Target, the small ribosomal subunit protein uS17 of Thermoplasma acidophilum: MYTRNIGLDVKLPESECNDPHCPYHGKLSVRGQVLTGKVVSANMTKSAVVAREYQQYIPKYERKATKIKKYHVHVPDCIKIKPGDTVRFAECRKLAKTISFVIVEKVNQ

Starting antibody Fv: VH: QVQLQESGAGLVKPSETLSLTCGVAGGSISDGNDSWIRQPPGKGLEWIGEIYDRGRTNYNPSLKSRVTISVDTSKSQFSLKLSSVTAADTAVYYCARKGGDPELEAYFAYWGQGTLVTVSS VL: DIQMTQSPSILSASVGDRVTITCRASQSVYDFLAWYQQKPGKAPTLVIYDADKLHSGVPSRFSGTESGTEFTLTISSLQPDDFATYYCQQAWDLPPTFGQGTKLEIK

Here is the predicted structure of the unmutated complex.
């Protein structure tokens, strides 16, 4: 089995897996922009919470404030992560009630 | 409903190894992130370390050289070993689990009753 | 490590009072902040998560706020059951760290 091209500018995983929800080795299609965030928790098997910083303009004070959006993401078996890691993730079809994103790359530190 | 129960010896001699076990009921041990947290008498809380995803661990850097946390999935238990103890390690030791809901995954939603461990000669 | 500093260390108050406990982080933790209540001889219990959200079963008189790295826990009308020690905890970075605690006592 080979690692398929997912149509994004990302580093391919080093290992293969049998995860049907893996964008590289399974049937999962991904789309949209690749987002970057910090893994806050990785408590459950094959899922994680990723926090992404963004800027929000506040018209009353004519300033931007840094905000956090939390994403519940699927973790392909071929990508190993831990809390504190920086990861890249992309939108996919809804895999669970709160999961519509999948990790596509762990950023080397 | 997840329930946690600490067990182990309540008295440990200096320089020896503190050993505790936490039993997990009402949930699967492989489905959670489980921690040991301690509280010296009359003082605040200190996170010791966690175990998750069938054996991955993170330890408090202040204790890392002395801490081992392990899991026995067949017994639904995880354990703490803290080596080379001193009087400073006297504390109530809690096991705790982070919440299962996505919103609560970063926070300790379930706690055991705690067990006092005294380090004394 | 992110240091969490609580104030005051001890707060004396009467039933019915509005009380505020403050927690300050040594760096940004965004909204990854929890408040725990601990009664003597008992384990802590979660009160507030994500800085301002009430955990299930917590009375609505409890609330949390955030301004930069400063967080507050407010009890709008103190009840006898609320006399306890309160801890904040950041969940942004490892190791998770707690404030030193605020003991809320009967005046």
């Amino acid at each position: 089995m080979y690692t398929r091209n997912i149509g994004l500018d990302v580093k391919l995983p080093e290992s293969e897996c049998n995860d049907p929800h893996c964008p590289y080795h399974g049937k999962l299609s991904v789309r949209g922009q690749v987002l970057t965030g910090k893994v806050v928790s990785a408590n459950m098997t094959k899922s994680a919470v990723v926090a992404r910083e963004y800027q929000q303009y506040i018209p009353k004070y004519e300033r931007k404030a840094t905000k956090i959006k939390k994403y519940h993401v699927h973790v392909p078996d071929c990508i190993k992560i831990k809390p504190g890691d920086t990861v890249r993730f992309a939108e996919c079809r809804k895999l669970a009630k709160t999961i519509s994103f999948v990790i596509v790359e762990k950023v080397n530190q | 409903q997840v329930q946690l129960q600490e067990s182990g010896a309540g008295l440990v001699k200096p320089s020896e190894t503190l050993s505790l076990t936490c039993g997990v009921a009402g949930g699967s041990i492989s489905d959670g992130n489980d921690s040991w947290i301690r509280q010296p008498p009359g003082k605040g809380l200190e996170w010791i370390g966690e175990i998750y995803d069938r054996g991955r661990t993170n330890y408090n850097p202040s204790l890392k050289s002395r801490v081992t946390i392990s899991v026995d999935t067949s017994k639904s238990q995880f354990s703490l070993k803290l080596s080379s103890v001193t009087a400073a390690d006297t504390a109530v030791y809690y096991c705790a689990r982070k919440g299962g809901d996505p919103e609560l995954e970063a926070y300790f939603a379930y706690w055991g009753q705690g067990t006092l461990v005294t380090v004394s000669s | 490590d992110i240091q969490m500093t609580q104030s005051p260390s001890i707060l004396s108050a009467s039933v019915g009072d509005r009380v505020t406990i403050t927690c300050r982080a040594s760096q940004s933790v965004y909204d990854f902040l929890a408040w725990y209540q601990q009664k003597p001889g008992k384990a802590p219990t979660l009160v507030i998560y994500d800085a301002d959200k009430l955990h299930s079963g917590v009375p609505s008189r409890f609330s949390g706020t955030e301004s930069g790295t400063e967080f507050t826990l407010t009890i709008s009308s103190l009840q006898p059951d609320d006399f306890a020690t309160y801890y904040c905890q950041q969940a942004w970075d490892l190791p998770p760290t707690f404030g030193q605690g605020t003991k809320l006592e009967i005046k």

The site centred on the target's strands, where Val40, Val49, Ala51 and Ile68 formed a nonpolar patch flanked by Lys38 and Lys70. Light Phe32 and light Trp92 covered much of it, light-chain aspartates paired with the lysines, and the heavy chain met the stretch from Ser41 to Asn43.

Antibody residues are marked heavy or light and numbered sequentially along each chain; unmarked residues are the target's. All structures and outcomes were computed from models of the interface, and none was measured.

## Step 1

Heavy p.Glu105Leu with light p.Asp93Asn gave a better predicted binder, which became the current lead. In CDR-H3, the glutamate had hydrogen-bonded to Ser41; the leucine did so through its backbone and lay against Asn43, Ser47, Ala48 and Val49. The light-chain mutation turned a salt bridge with Lys38 into a hydrogen bond. Removing a charge beside Val49 may have helped, but neither mutation was tested alone.

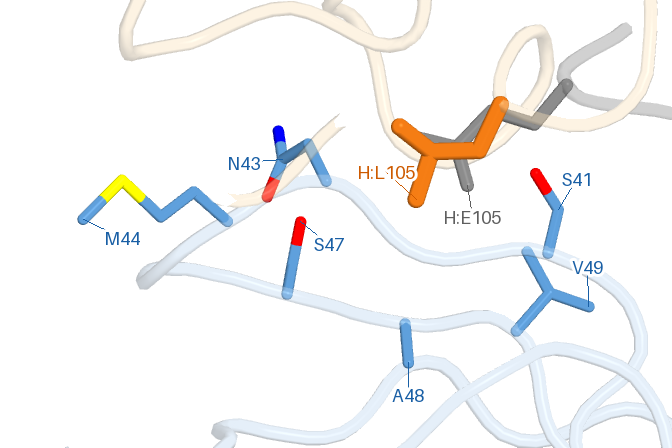
Heavy p.Glu105Leu near Ser41, Asn43 and Val49, with the old side chain gray, the new one orange and target residues blue. These views use one predicted model apiece and draw its polar contacts as dashes; some don't hold up in repeat predictions, and the text doesn't count them.

## Step 2

Heavy p.Arg54Leu was predicted to bind slightly better and was kept. The CDR-H2 arginine had only grazed Met44, and the leucine found no lasting partner, so the contacts did not explain the gain.

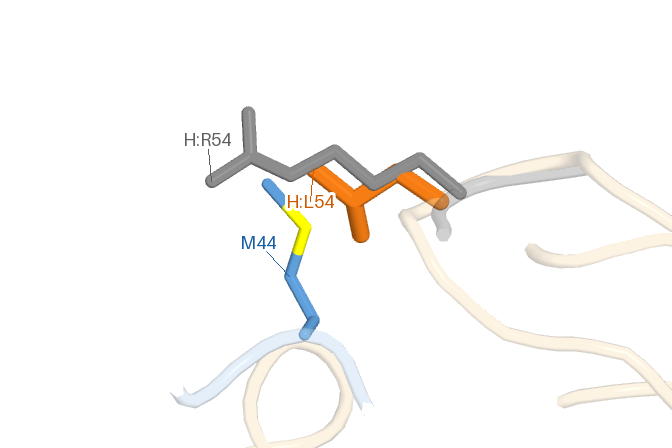
Heavy p.Arg54Leu beside Met44.

## Step 3

Heavy p.Asp53Leu made little difference in silico and was set aside. The aspartate had skimmed Met44 and Lys80, whereas the leucine settled against Asn43, Met44 and Lys46. Light-chain contacts with Val49, Thr66 and Ile68 were lost, perhaps offsetting the new packing.

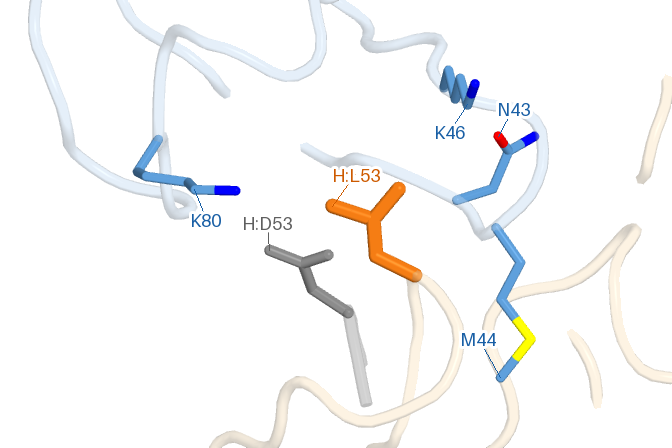
Heavy p.Asp53Leu with Asn43, Met44, Lys46 and Lys80.

## Step 4

Heavy p.Asp31Tyr, heavy p.Arg56Glu and light p.Ala91Val together slightly underperformed the current lead in silico and were dropped. The tyrosine rested on Thr45 as the aspartate had, and the valine, like the alanine, hardly reached Val40. The glutamate lost the arginine's hydrogen bond to the Ile81 backbone, one possible cost.

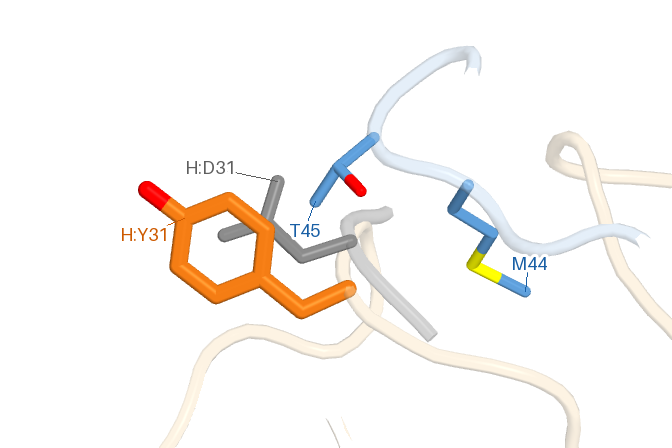
Heavy p.Asp31Tyr near Met44 and Thr45.

## Step 5

With heavy p.Ala106Val and light p.Pro96Tyr, the design was more likely to bind, by the model, and became the current lead. The alanine had scarcely reached Ser41, while the valine pressed against both Ser41 and Val49. The tyrosine just brushed Val40, where proline had made no steady contact. Filling space beside Val49 seemed a plausible reason, though the credit belonged to the pair.

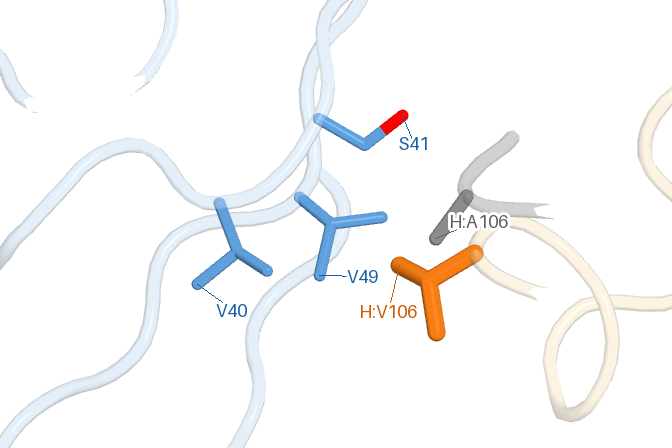
Heavy p.Ala106Val with Val40, Ser41 and Val49.

## Step 6

Heavy p.Val106Leu was predicted to be harmless but no improvement, so valine stayed. Leucine kept Ser41 and Val49 and extended to Val40 and Lys70, while heavy Asn33 lost its hydrogen bond to the Ala42 backbone. There was apparently room for more bulk, but no net reward.

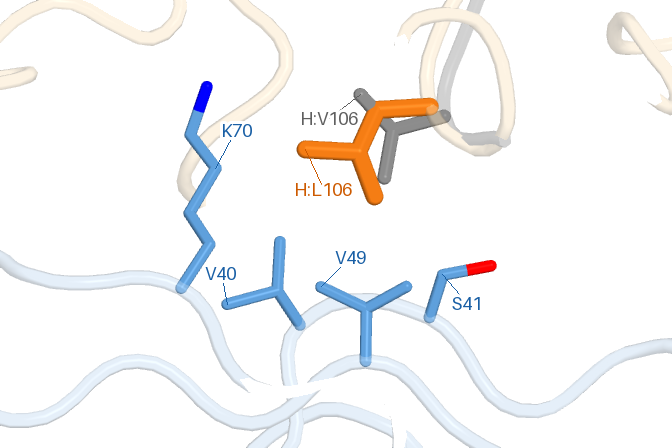
Heavy p.Val106Leu among Val40, Ser41, Val49 and Lys70.

## Step 7

Heavy p.Tyr52Trp with heavy p.Arg56Tyr produced a far poorer predicted binder and was discarded. The tryptophan kept Ala42 but left Asn43 and Met44 for Lys82 and Pro83. Heavy Tyr56 lay against Lys80 without the arginine's charge repulsion. Light-chain packing on Ala51 and Glu53 also disappeared, suggesting that the bulky rings in CDR-H2 shifted how the Fv sat.

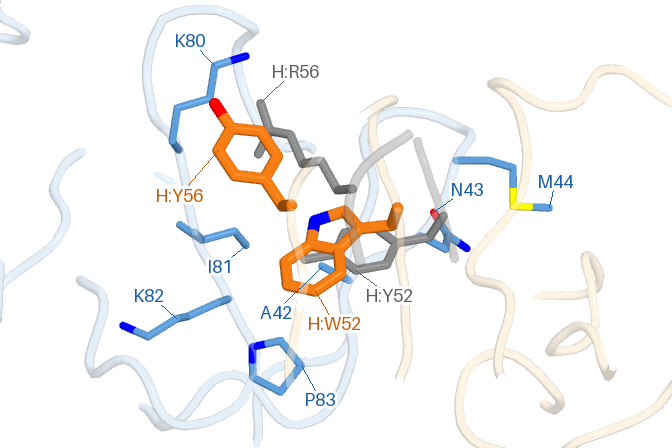
Heavy p.Tyr52Trp and heavy p.Arg56Tyr with Ala42 to Met44 and Lys80 to Pro83.

## Step 8

Heavy p.Asp53Asn, heavy p.Arg56Leu and heavy p.Leu105Met left predicted binding about the same, and none was kept. The asparagine made firmer contact with Met44, and the new leucine removed a positive charge near Lys80 but hardly touched the target. Methionine preserved the packing on Val49 and His72, adding Ala48 and a backbone hydrogen bond to Ser41, so it looked a reasonable nonpolar substitute.

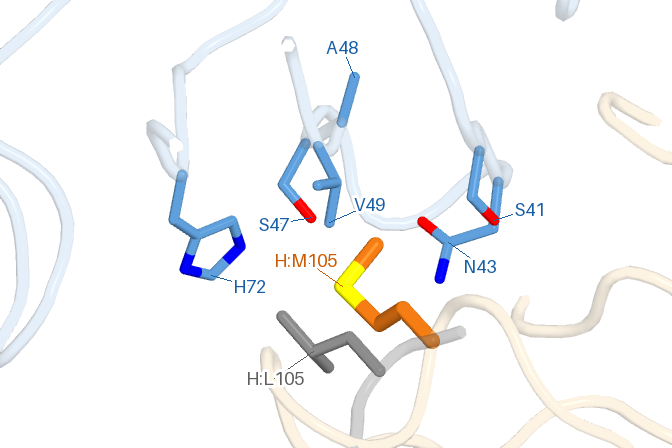
Heavy p.Leu105Met with Ser41, Ala48, Val49 and His72.

## Step 9

The combination of heavy p.Ser30Thr, heavy p.Leu105Glu and light p.Asn93Asp was predicted to bind worse and was rejected. Yet the threonine gained a backbone hydrogen bond with Thr45, the glutamate bonded to Ser41 and His72, and the aspartate restored the Lys38 salt bridge. This mirrored step 1: stripping water from the carboxylates may have cost more than their bonds repaid.

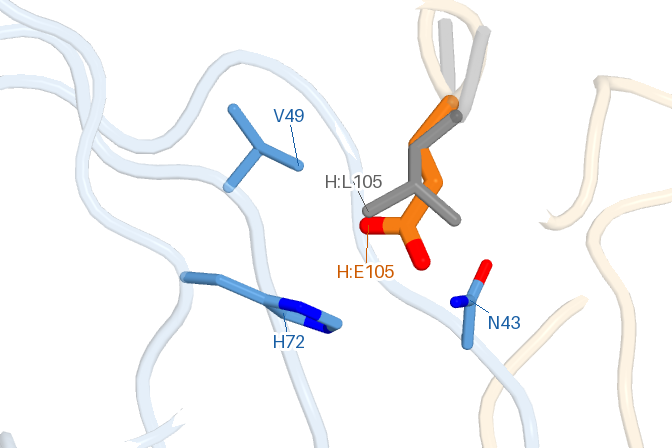
Heavy p.Leu105Glu with Asn43, Val49 and His72.

## Step 10

Heavy p.Ile51Val plus heavy p.Val106Thr performed much like the current lead in silico and did not replace it. Heavy Val51 leaned on Met44, which the isoleucine had only grazed. Threonine, similar in shape to valine, kept the contacts with Ser41 and Val49, so its hydroxyl seemed tolerated.

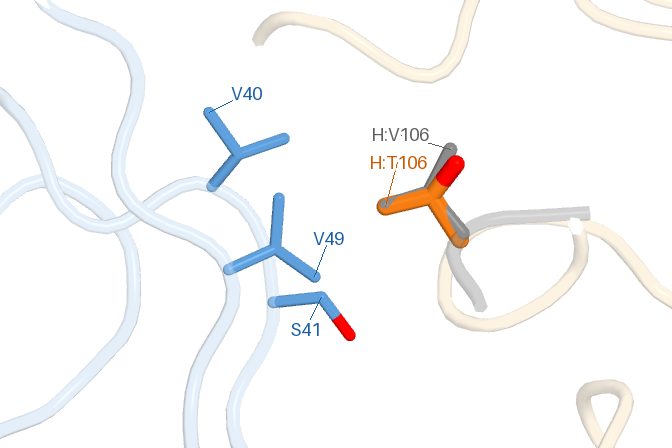
Heavy p.Val106Thr beside Val40, Ser41 and Val49.

## Step 11

Heavy p.Gly32Phe and heavy p.Lys98Gln made the design far less likely to bind, by the model, and were abandoned. The glycine had sat at the edge of Met44, but the phenylalanine found no stable contact, and the glutamine lost the lysine's hydrogen bond to Ser41. Heavy Tyr52 also came away from Ala42 and Met44. A distorted CDR-H1, the missing bond or both could have been responsible.

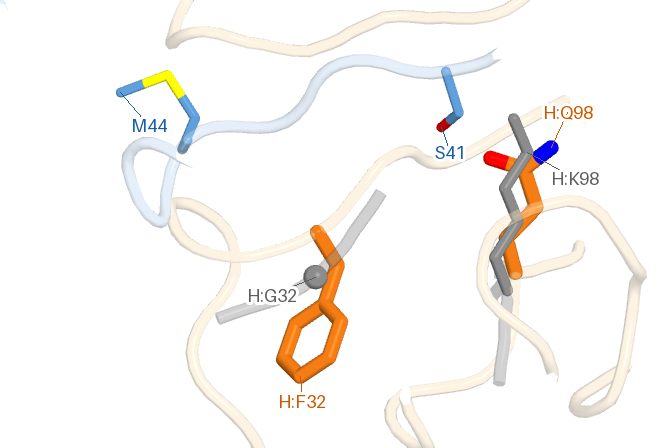
Heavy p.Lys98Gln and heavy p.Gly32Phe with Ser41 and Met44.

## Step 12

Predicted binding hardly moved with heavy p.Asp31Thr and heavy p.Tyr52Met, and the current lead stood. Threonine took over the contact with Thr45, while methionine moved from the tyrosine's place on Ala42, Asn43 and Met44 to Lys82 and Pro83. Tryptophan had moved similarly, so that shift alone probably did not explain step 7.

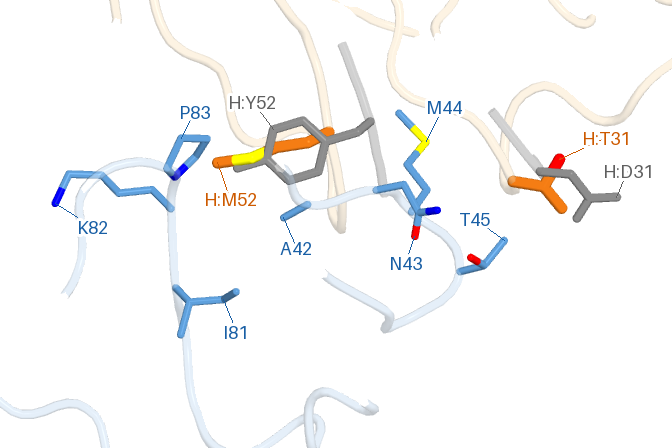
Heavy p.Tyr52Met and heavy p.Asp31Thr with Ala42 to Thr45, Lys82 and Pro83.

## Step 13

Heavy p.Asp53Leu, heavy p.Leu54Arg and heavy p.Arg56Gln together outperformed the current lead in silico and were carried forward. Heavy Leu53 nestled against Ala42, Asn43, Lys46 and Ile81, and heavy Arg54 formed a salt bridge with Asp77 and a hydrogen bond to the Pro76 backbone. Their predecessors had made only glancing contacts. The glutamine removed the like charge beside Lys80, and CDR-H1 gained backbone hydrogen bonds with Met44 and Thr45. Since neither the leucine nor the arginine had offered an advantage earlier, the benefit probably depended on their surroundings.

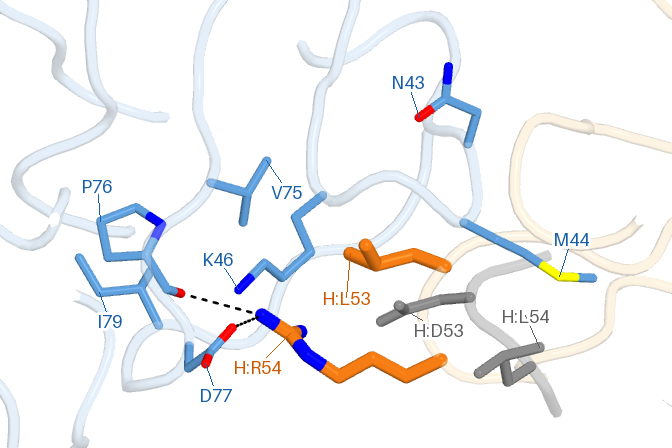
Heavy p.Asp53Leu and heavy p.Leu54Arg with Asn43, Lys46, Pro76 and Asp77.

## Step 14

Heavy p.Ser30Thr with light p.Tyr30His was predicted to be neutral and was not adopted. The threonine kept the backbone bond with Thr45, which needs no particular side chain. The histidine stayed on Ile68 but lost the tyrosine's hydrogen bond to Glu53, suggesting that this bond mattered little.

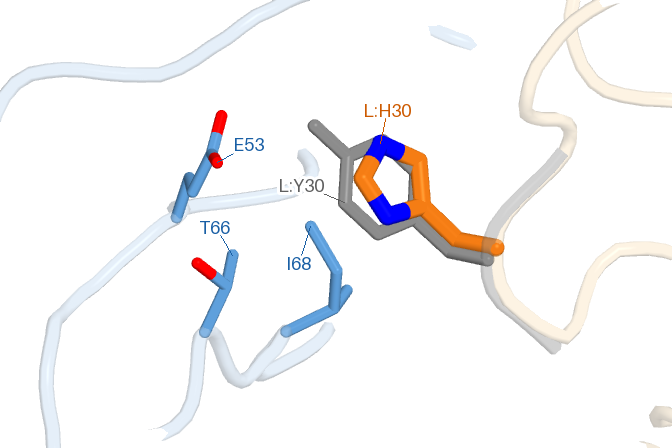
Light p.Tyr30His with Glu53, Thr66 and Ile68.

## Step 15

Light p.Asp50Gly was predicted to be harmful, so the aspartate stayed. Glycine erased the CDR-L2 salt bridge with Lys70 and made no steady contact of its own. New heavy-chain hydrogen bonds to Ser41, Asn43 and Val75 apparently could not compensate.

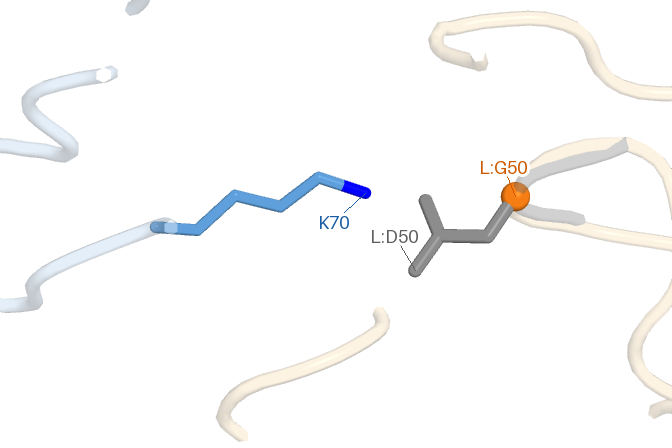
Light p.Asp50Gly beside Lys70.

## The resulting design

The best design overall came from step 13: VH: QVQLQESGAGLVKPSETLSLTCGVAGGSISDGNDSWIRQPPGKGLEWIGEIYLRGQTNYNPSLKSRVTISVDTSKSQFSLKLSSVTAADTAVYYCARKGGDPELLVYFAYWGQGTLVTVSS VL: DIQMTQSPSILSASVGDRVTITCRASQSVYDFLAWYQQKPGKAPTLVIYDADKLHSGVPSRFSGTESGTEFTLTISSLQPDDFATYYCQQAWNLPYTFGQGTKLEIK

It differed from the start by heavy p.Asp53Leu, p.Arg56Gln, p.Glu105Leu and p.Ala106Val, and by light p.Asp93Asn and p.Pro96Tyr. It was a far better predicted binder, with moderate confidence in the modelled interface.

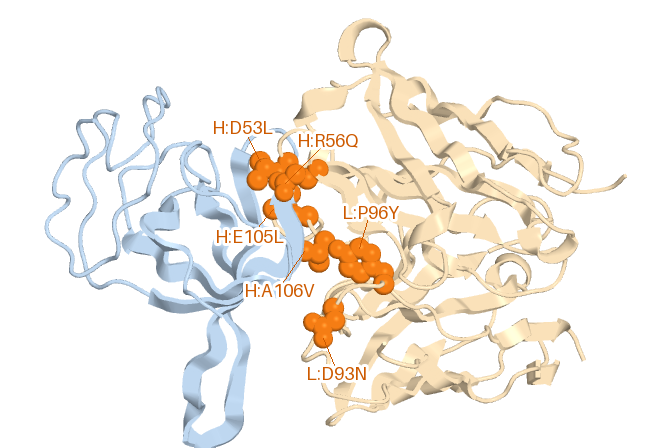
The final complex, with the target pale blue, the antibody pale orange and side chains that differ from the start as orange spheres.

The predictions favored uncharged side chains against Val49: leucine or methionine at heavy 105, and valine, leucine or threonine at heavy 106. Light Phe32 and light Trp92 supplied aromatic cover for Val40 and Ala51, though neither was varied. In CDR-H2, the favored combination was nonpolar heavy Leu53, heavy Arg54 reaching Asp77, and neutral heavy Gln56. The target's lysines differed: Lys70 called for an acid at light 50, whereas an amide at light 93 sufficed for Lys38.

The predictions disfavored removing light Asp50, restoring acids at both heavy 105 and light 93, pairing heavy Trp52 with heavy Tyr56, and combining bulk at heavy Gly32 with loss of heavy Lys98. Only the first of these was isolated by a single mutation, so the others apply to the combinations.